The target is a bacterial HPt domain-containing protein, a type known for passing phosphoryl groups along signalling relays.

Target sequence: MNELKYDIKKIVEFLGGGIDETIIASLIGIFVSSVNDEFPAFAEAVAADDRSAIHKIGHKLKGSSANLGFEYFRKLCEDLEQHARNDLDFDYKAAFEQLGTEKQSIEEWFDSVKADYGL

The site is a mostly helical surface with a short loop at its edge, and the binder is a nanobody, numbered sequentially along its chain.

Starting binder: EVQLVESGGGLVEAGGSLRLSCVASGLTFSNYNMAWFRQVPGQEREFVSHISWNGRNIYYADSVKGRFTISRDNAKNAMYLQMNELKPDDTAVYYCAARDKDGLFVINPRAPDFWGQGTQVTVSS

Modelled complex:
Amino acid sequence: MNELKYDIKKIVEFLGGGIDETIIASLIGIFVSSVNDEFPAFAEAVAADDRSAIHKIGHKLKGSSANLGFEYFRKLCEDLEQHARNDLDFDYKAAFEQLGTEKQSIEEWFDSVKADYGL
Amino acid sequence: EVQLVESGGGLVEAGGSLRLSCVASGLTFSNYNMAWFRQVPGQEREFVSHISWNGRNIYYADSVKGRFTISRDNAKNAMYLQMNELKPDDTAVYYCAARDKDGLFVINPRAPDFWGQGTQVTVSS
């Protein structure tokens, strides 16, 4: 049972309150769109073991996910980024698969609530 | 080296106005989302306002909406916060913050790449 891991009200609380839920929903939409745009290049970088590209894309997605408090997504991006930045052996494919699963979780959740905010 | 330098803080009576400036150096300013945060001692930094790298996306915290106006001038490497109808609750150190445009926006105090040193705003009752 996938209960309440994601909740716009909790994101507002994470940010300290005082931000309109409609604004937060709009920003989540921008985040999801950005992840979808980057994911093909990220997958290609992982498949090619392109440490420079893994580092660059991982850094970008870590930053945008941190803004919204998507902490597990952020941590997976950070793991990919830091290992690639330091040219370390690491199971990049396994970590990227977990990231893809988390991406899908966020998308499915957001799809289920976005109509409440006119999106 | 990147520097963000705030100015324009000071002491003002409730109902008054101040205009804060943040001047950036050591970065390509037009590639950065910019934000204002504020902090009261003993509390975490609180989001105030955001303006995107191209100036098209502007957001305000609910507590300042309608009273504060954020703007930027990319030619001068500067961001501004016009603060009207100031209240004692607006008393804080105000910080300029920057995140490159790939980060999409800046609304979380953990998101910025760079911070300024802060400028004190004190609103007397």

The binder's CDR3 loop lays L104, F105 and I107 on a patch that includes target L15, L27, I30 and L68, and its backbone hydrogen-bonds to target N67. Framework F47 and D62 meet the target loop around I19, while Y59 in CDR2 rests on target I23 and L27. All structures and binding outcomes here are computed, not measured. Each mutant is built on and compared with the reference, the best design so far.

Problem. Does F105W leave the binder's affinity intact?

Solution. No, predicted affinity drops sharply. F105 in CDR3 sits against target L27, N67 and L68, with its backbone hydrogen-bonded to N67. With tryptophan, the binder cannot be placed reliably, perhaps because the larger ring does not fit. The starting design remains the reference.

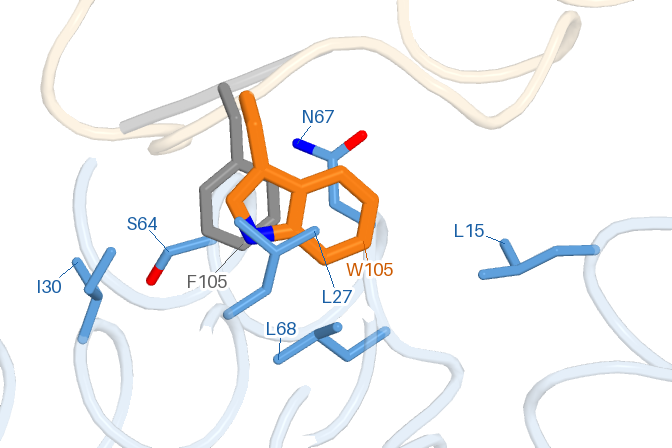
F105W, with the old side chain gray, the new one orange, and target residues including L27, N67 and L68 blue. Dashes in these pictures mark polar contacts in a single prediction; the description keeps to bonds found in a majority of the models.

Problem. Is D100E/G103S/P112V positive, negative or null for affinity?

Solution. Positive, by prediction, and this CDR3 mutant becomes the reference. D100 has no lasting contact, whereas the longer E100 reaches target H59 with a hydrogen bond. G103 only grazes target S64 and N67, whereas S103 rests on target G63 and hydrogen-bonds through its backbone to N67. Position 112 stays out of steady contact.

Binder R99 and R110 also gain hydrogen bonds to the target backbone, at G63 and F14 respectively, although binder D62 nears the like-charged target D20. The added bonds may explain the gain, but no single replacement can be credited.

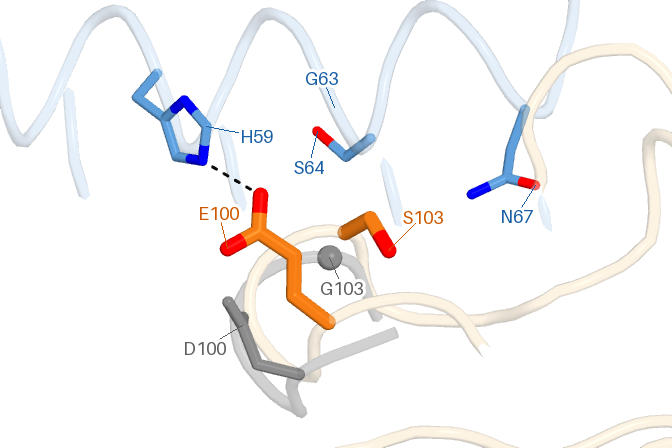
G103S and D100E beside target H59, G63, S64 and N67.

Problem. If the reference acquires K101I, which way does binding move?

Solution. Steeply downward, the prediction says, so K101 stays. This CDR3 lysine has no persistent target contact, yet the mutant yields no dependable complex. The contacts do not explain the loss; a branched, nonpolar residue might alter the loop's shape.

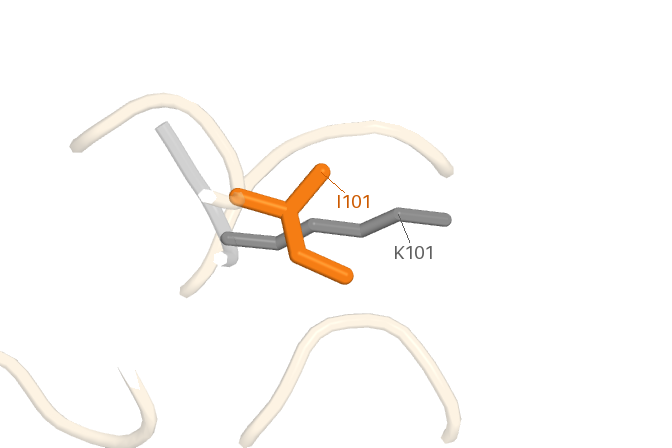
K101I, with no target residue near enough to draw.

Problem. Could you tell me whether N54D makes this a weaker binder?

Solution. Not weaker, just about equivalent as modelled. Neither asparagine nor aspartate at this CDR2 position steadily touches the target, which may be why the added charge matters little. The reference keeps N54.

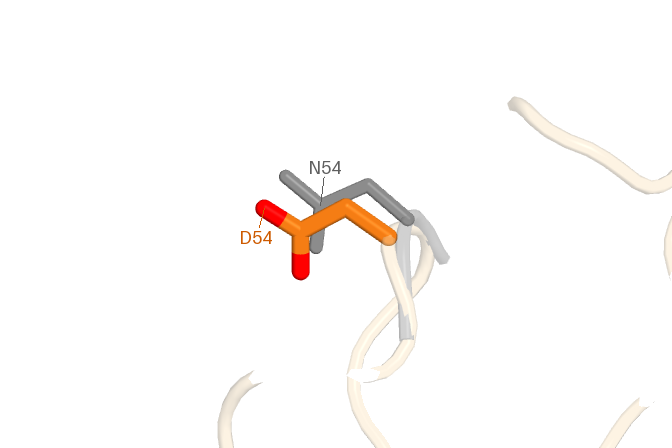
N54D, with no target residue within drawing range.

Problem. Should I prioritize D102E/L104S/I107T when choosing binders to make?

Solution. No, set it aside; predicted binding falls a long way. In the reference's CDR3, D102 touches target K60, L104 lies on target I30, F31, S34 and S64, and I107 covers target L15 and L27. The mutant has no trustworthy placement. Trading leucine and isoleucine for smaller polar residues plausibly undermines the hydrophobic packing, though the replacements' effects cannot be separated.

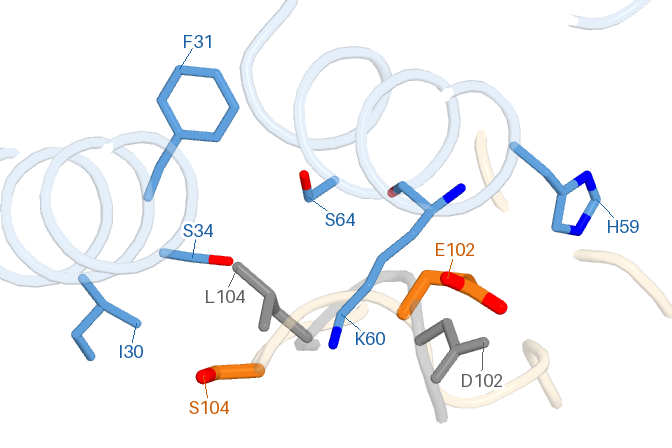
L104S and D102E, overlaid on the earlier design's pose, near target I30, F31, K60 and S64.

Problem. How does N108Y look for binding?

Solution. Poor; computed binding deteriorates greatly, and N108 is retained. This CDR3 asparagine nestles against target F14, L15 and N67 and hydrogen-bonds to the backbone of target A66. Tyrosine leaves the binding arrangement uncertain. Its bulky ring probably cannot reproduce the fit of a compact amide.

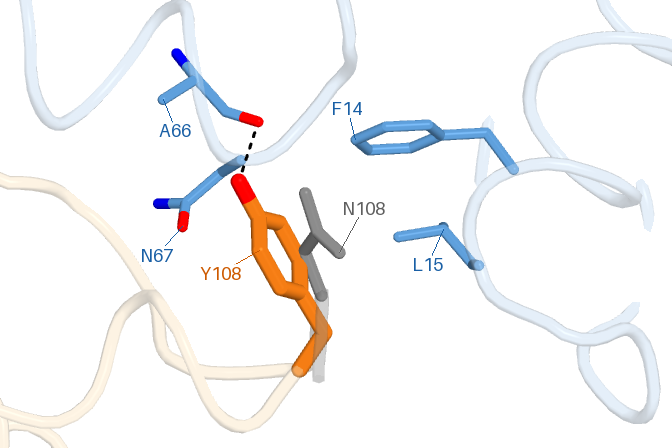
N108Y among target F14, L15, A66 and N67.

Problem. Does affinity survive R99G intact?

Solution. Predicted affinity actually increases, by a large margin, making this the new reference. R99 in CDR3 touches target G63 and hydrogen-bonds to its backbone, while glycine makes no steady contact. Binder A111 gains packing on target N67, and binder D62 is no longer close to target D20. Meanwhile, S103 loses its backbone bond to target N67, and L104 leaves target S34.

These exchanges do not clearly account for so large a gain. Removing a long, charged side chain may let the loop settle more comfortably, even at the price of hydrogen bonds.

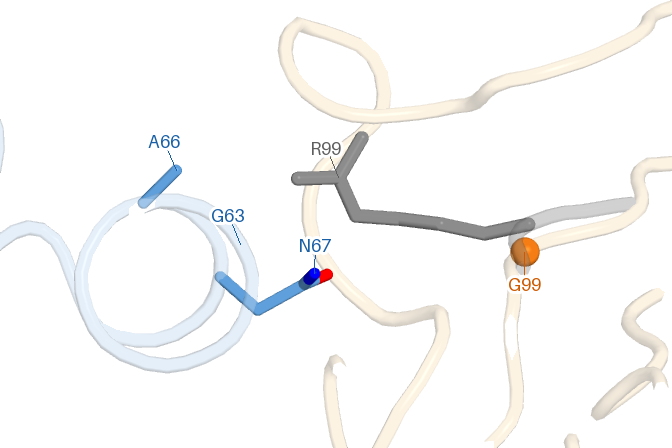
R99G near target G63, A66 and N67.

Problem. Would you rate S103Y/L104G/V112A as positive, negative or null?

Solution. Strongly negative for predicted affinity, so the reference stands. Within CDR3, Y103 keeps serine's contact with target G63, adds packing on target H59 and K60, and hydrogen-bonds to H59. However, G104 gives up leucine's contacts with target I30 and S64, and binder R110 loses its bond to target F14. Position 112 remains unengaged. Losing the leucine is a plausible cause, but this combination does not isolate it.

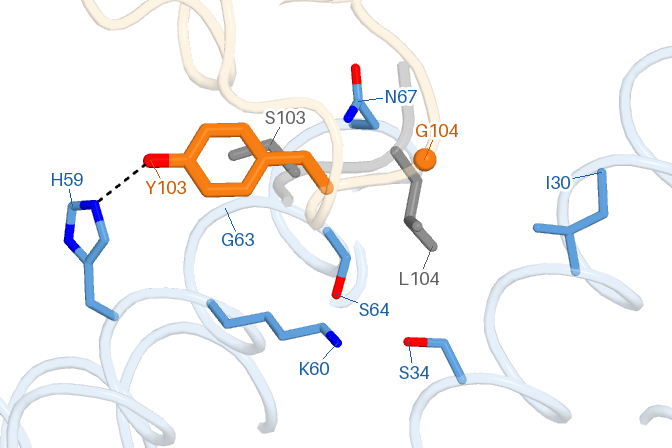
S103Y and L104G with target I30, H59, K60, G63 and S64.

Problem. Suppose the reference takes on S103Q: where does binding go?

Solution. Probably nowhere; the prediction stays about flat, and serine is kept. Glutamine preserves this CDR3 position's contact with target G63 and adds a hydrogen bond to target H59. Elsewhere, N108 gains contact with target F14, A111 leaves target N67, and D62 again approaches target D20. These shifts may cancel, and an exposed hydrogen bond often adds little because it displaces one to water.

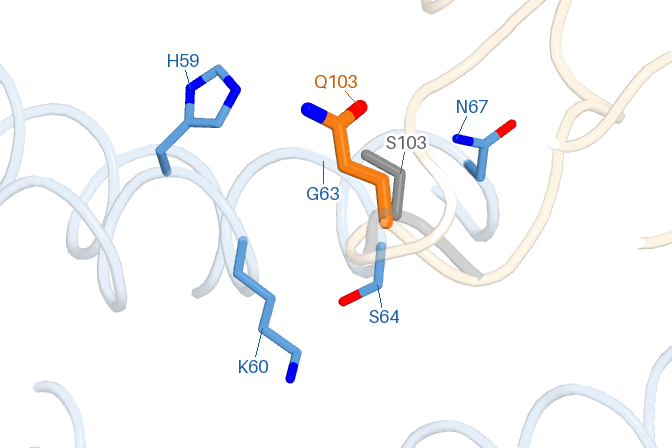
S103Q beside target H59, K60 and G63.

Problem. Might N108G make this a weaker binder?

Solution. Yes, it is predicted to be much weaker and is discarded. Glycine keeps the CDR3 backbone bond to target N67 but loses asparagine's packing on target L15 and N67 and its bond to target A66. Nearby, R110 loses its bond to target F14, and A111 parts from target A66. Together with N108Y, this suggests that both the size and the hydrogen bonding of asparagine matter.

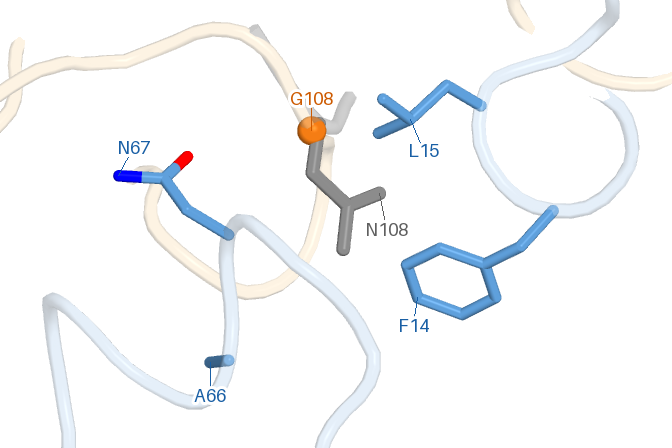
N108G with target F14, L15, A66 and N67.

Problem. Does L104H/N108D/R110M deserve priority among binders to make?

Solution. No, expected binding falls heavily, and the reference is unchanged. In its CDR3, L104 touches target I30 and S64, while N108 and R110 hydrogen-bond to the target backbone at A66 and F14. No convincing complex emerges for the mutant. Aspartate and methionine side chains cannot ordinarily donate hydrogen bonds to backbone carbonyls, and histidine is more polar than leucine, so any of them could contribute.

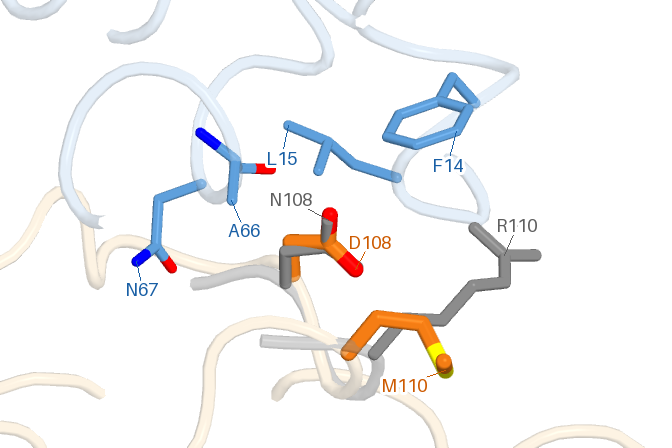
N108D and R110M, superimposed on the earlier design's pose, near target F14, L15, A66 and N67.

Problem. What is the outlook for binding with D102V?

Solution. Promising: modelled binding improves, and V102 joins the reference. Both aspartate and valine at this CDR3 position lie against target K60. An acid might seem the natural partner for lysine, but D102 forms no salt bridge with it. Valine may better suit the hydrocarbon stretch of the lysine and cost less to remove from water. The gain comes despite binder D62 moving near target D20 again.

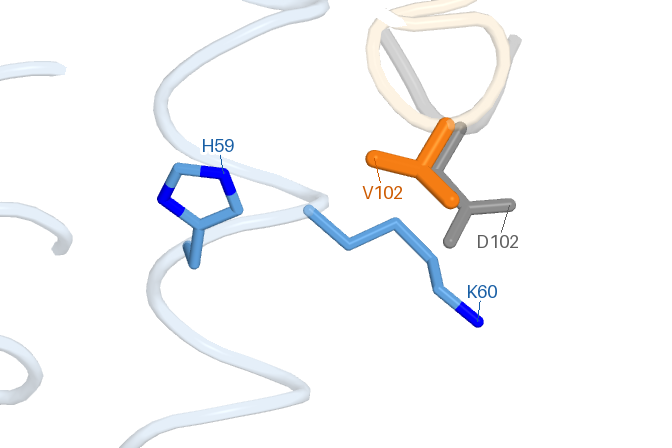
D102V next to target H59 and K60.

Problem. Does S103Y/F105K/N108G leave affinity intact?

Solution. No, computed affinity plunges, and none of these CDR3 replacements is kept. In the reference, S103 touches target G63, F105 fits against target L27, I30, N67 and L68, and N108 bonds to target A66. The mutant's position on the target is unresolved. N108G is already harmful alone, and putting lysine's charge in a largely hydrophobic patch may add to the damage.

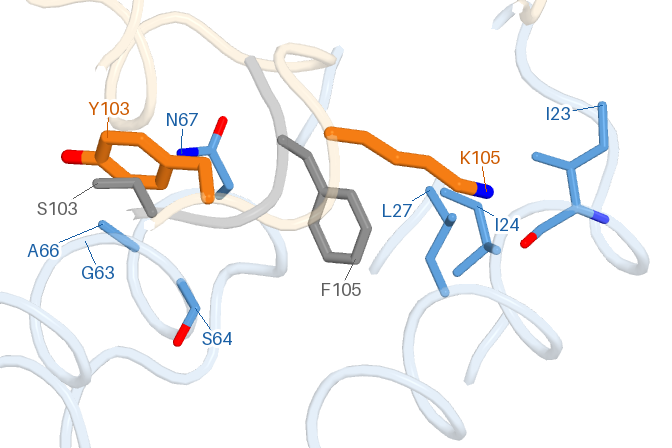
F105K and S103Y, placed on the earlier design's pose, with target I23, L27, G63 and N67.

Problem. How does S103D rate for affinity: positive, negative or null?

Solution. Negative, according to the prediction, so S103 stays. Aspartate still touches target G63, but farther along CDR3, F105 loses its packing on target N67 while I107 gains contact with target L27. A charge pressed close to the target helix may be poorly hydrated and nudge the loop out of place.

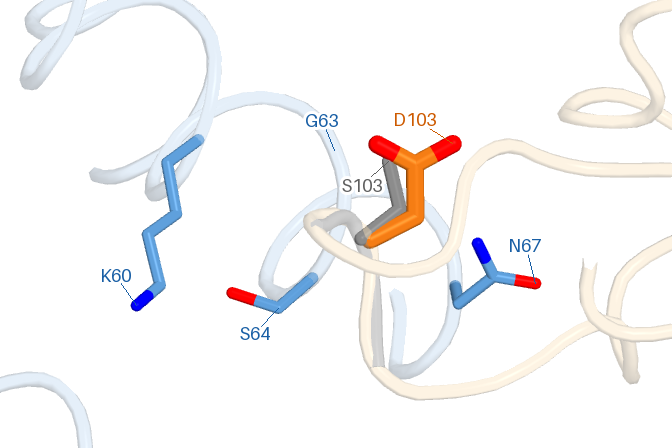
S103D near target K60, G63, S64 and N67.

Problem. Were the reference to acquire S103P, which direction would binding move?

Solution. Far downward, as modelled, and the mutant is dropped. Contact at this CDR3 position shifts from target G63 to S64. Binder L104 exchanges target S64 for I30, which F105 no longer touches, and D62 moves away from target D20. Proline restricts the backbone and lacks an amide hydrogen, so it probably distorts the segment that positions F105.

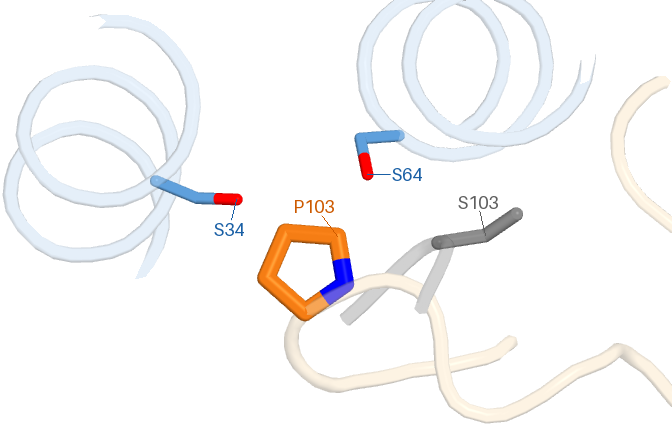
S103P, with the old binder laid onto the new pose, beside target S34 and S64.

Problem. I wonder, does S103Y/I107L/R110L weaken the binder?

Solution. Yes, it is expected to bind more weakly, so the reference holds. Y103 keeps contact with target G63 and adds hydrogen bonds to target H59 and N67. L107 retains the backbone bond to target N67 but loses isoleucine's packing there. L110 merely brushes target A66, whereas arginine rests on target F14. F105 also loses target L68, and N108 loses its backbone bond to target N67. Losses along CDR3 seem to outweigh tyrosine's additions, with no single replacement shown to be responsible.

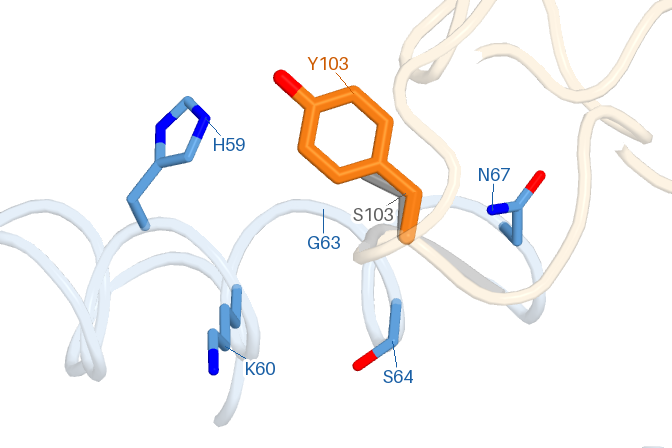
S103Y alongside target H59, G63 and N67.

Problem. Should F105M be a priority for making?

Solution. No, predicted binding falls markedly, and F105 is retained. Methionine preserves this CDR3 position's contacts with target L27, N67 and L68, including the backbone bond, but misses target I30. That difference looks modest for so large a drop. Considered with F105W, it suggests that the patch prefers a rigid ring of phenylalanine's size to either a flexible chain or a bigger ring.

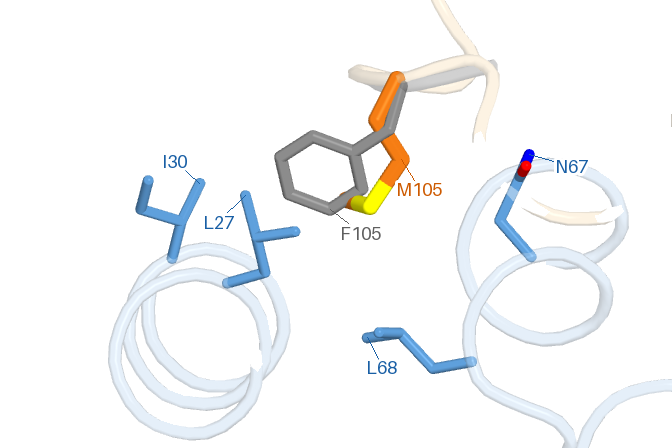
F105M against target L27, I30, N67 and L68.

The best design overall carries R99G/D100E/D102V/G103S/P112V and is predicted to bind far better than the start, with a confidently modelled interface.

Final binder: EVQLVESGGGLVEAGGSLRLSCVASGLTFSNYNMAWFRQVPGQEREFVSHISWNGRNIYYADSVKGRFTISRDNAKNAMYLQMNELKPDDTAVYYCAAGEKVSLFVINPRAVDFWGQGTQVTVSS

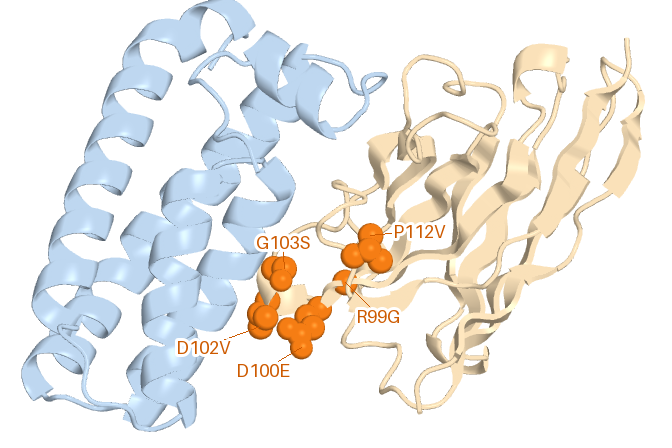
The whole final complex, with the target pale blue, the binder pale orange, and side chains that differ from the start as orange spheres.

For this target, the predictions favor a CDR3 that combines hydrophobic packing with backbone hydrogen bonds to target N67, made from positions 105, 107 and 108. The clearest preferences are phenylalanine at 105, against target L27, I30 and L68, and asparagine at 108, bonded to the backbone of target A66. L104, I107 and R110 seem worth keeping, though they are changed only in combinations. Binder F47, Y59 and D62 extend the interface, but their preferences are untested.

Earlier in the loop, the predictions favor glycine over arginine at 99, lysine over isoleucine at 101, and nonpolar valine over aspartate at 102. Position 103 suits a neutral polar residue, serine or glutamine. E100 reaches target H59, although its separate benefit, like that of V112, is unknown. The replacements to avoid are aspartate or proline at 103, a larger ring or flexible chain at 105, and either a bulky ring or no side chain at 108.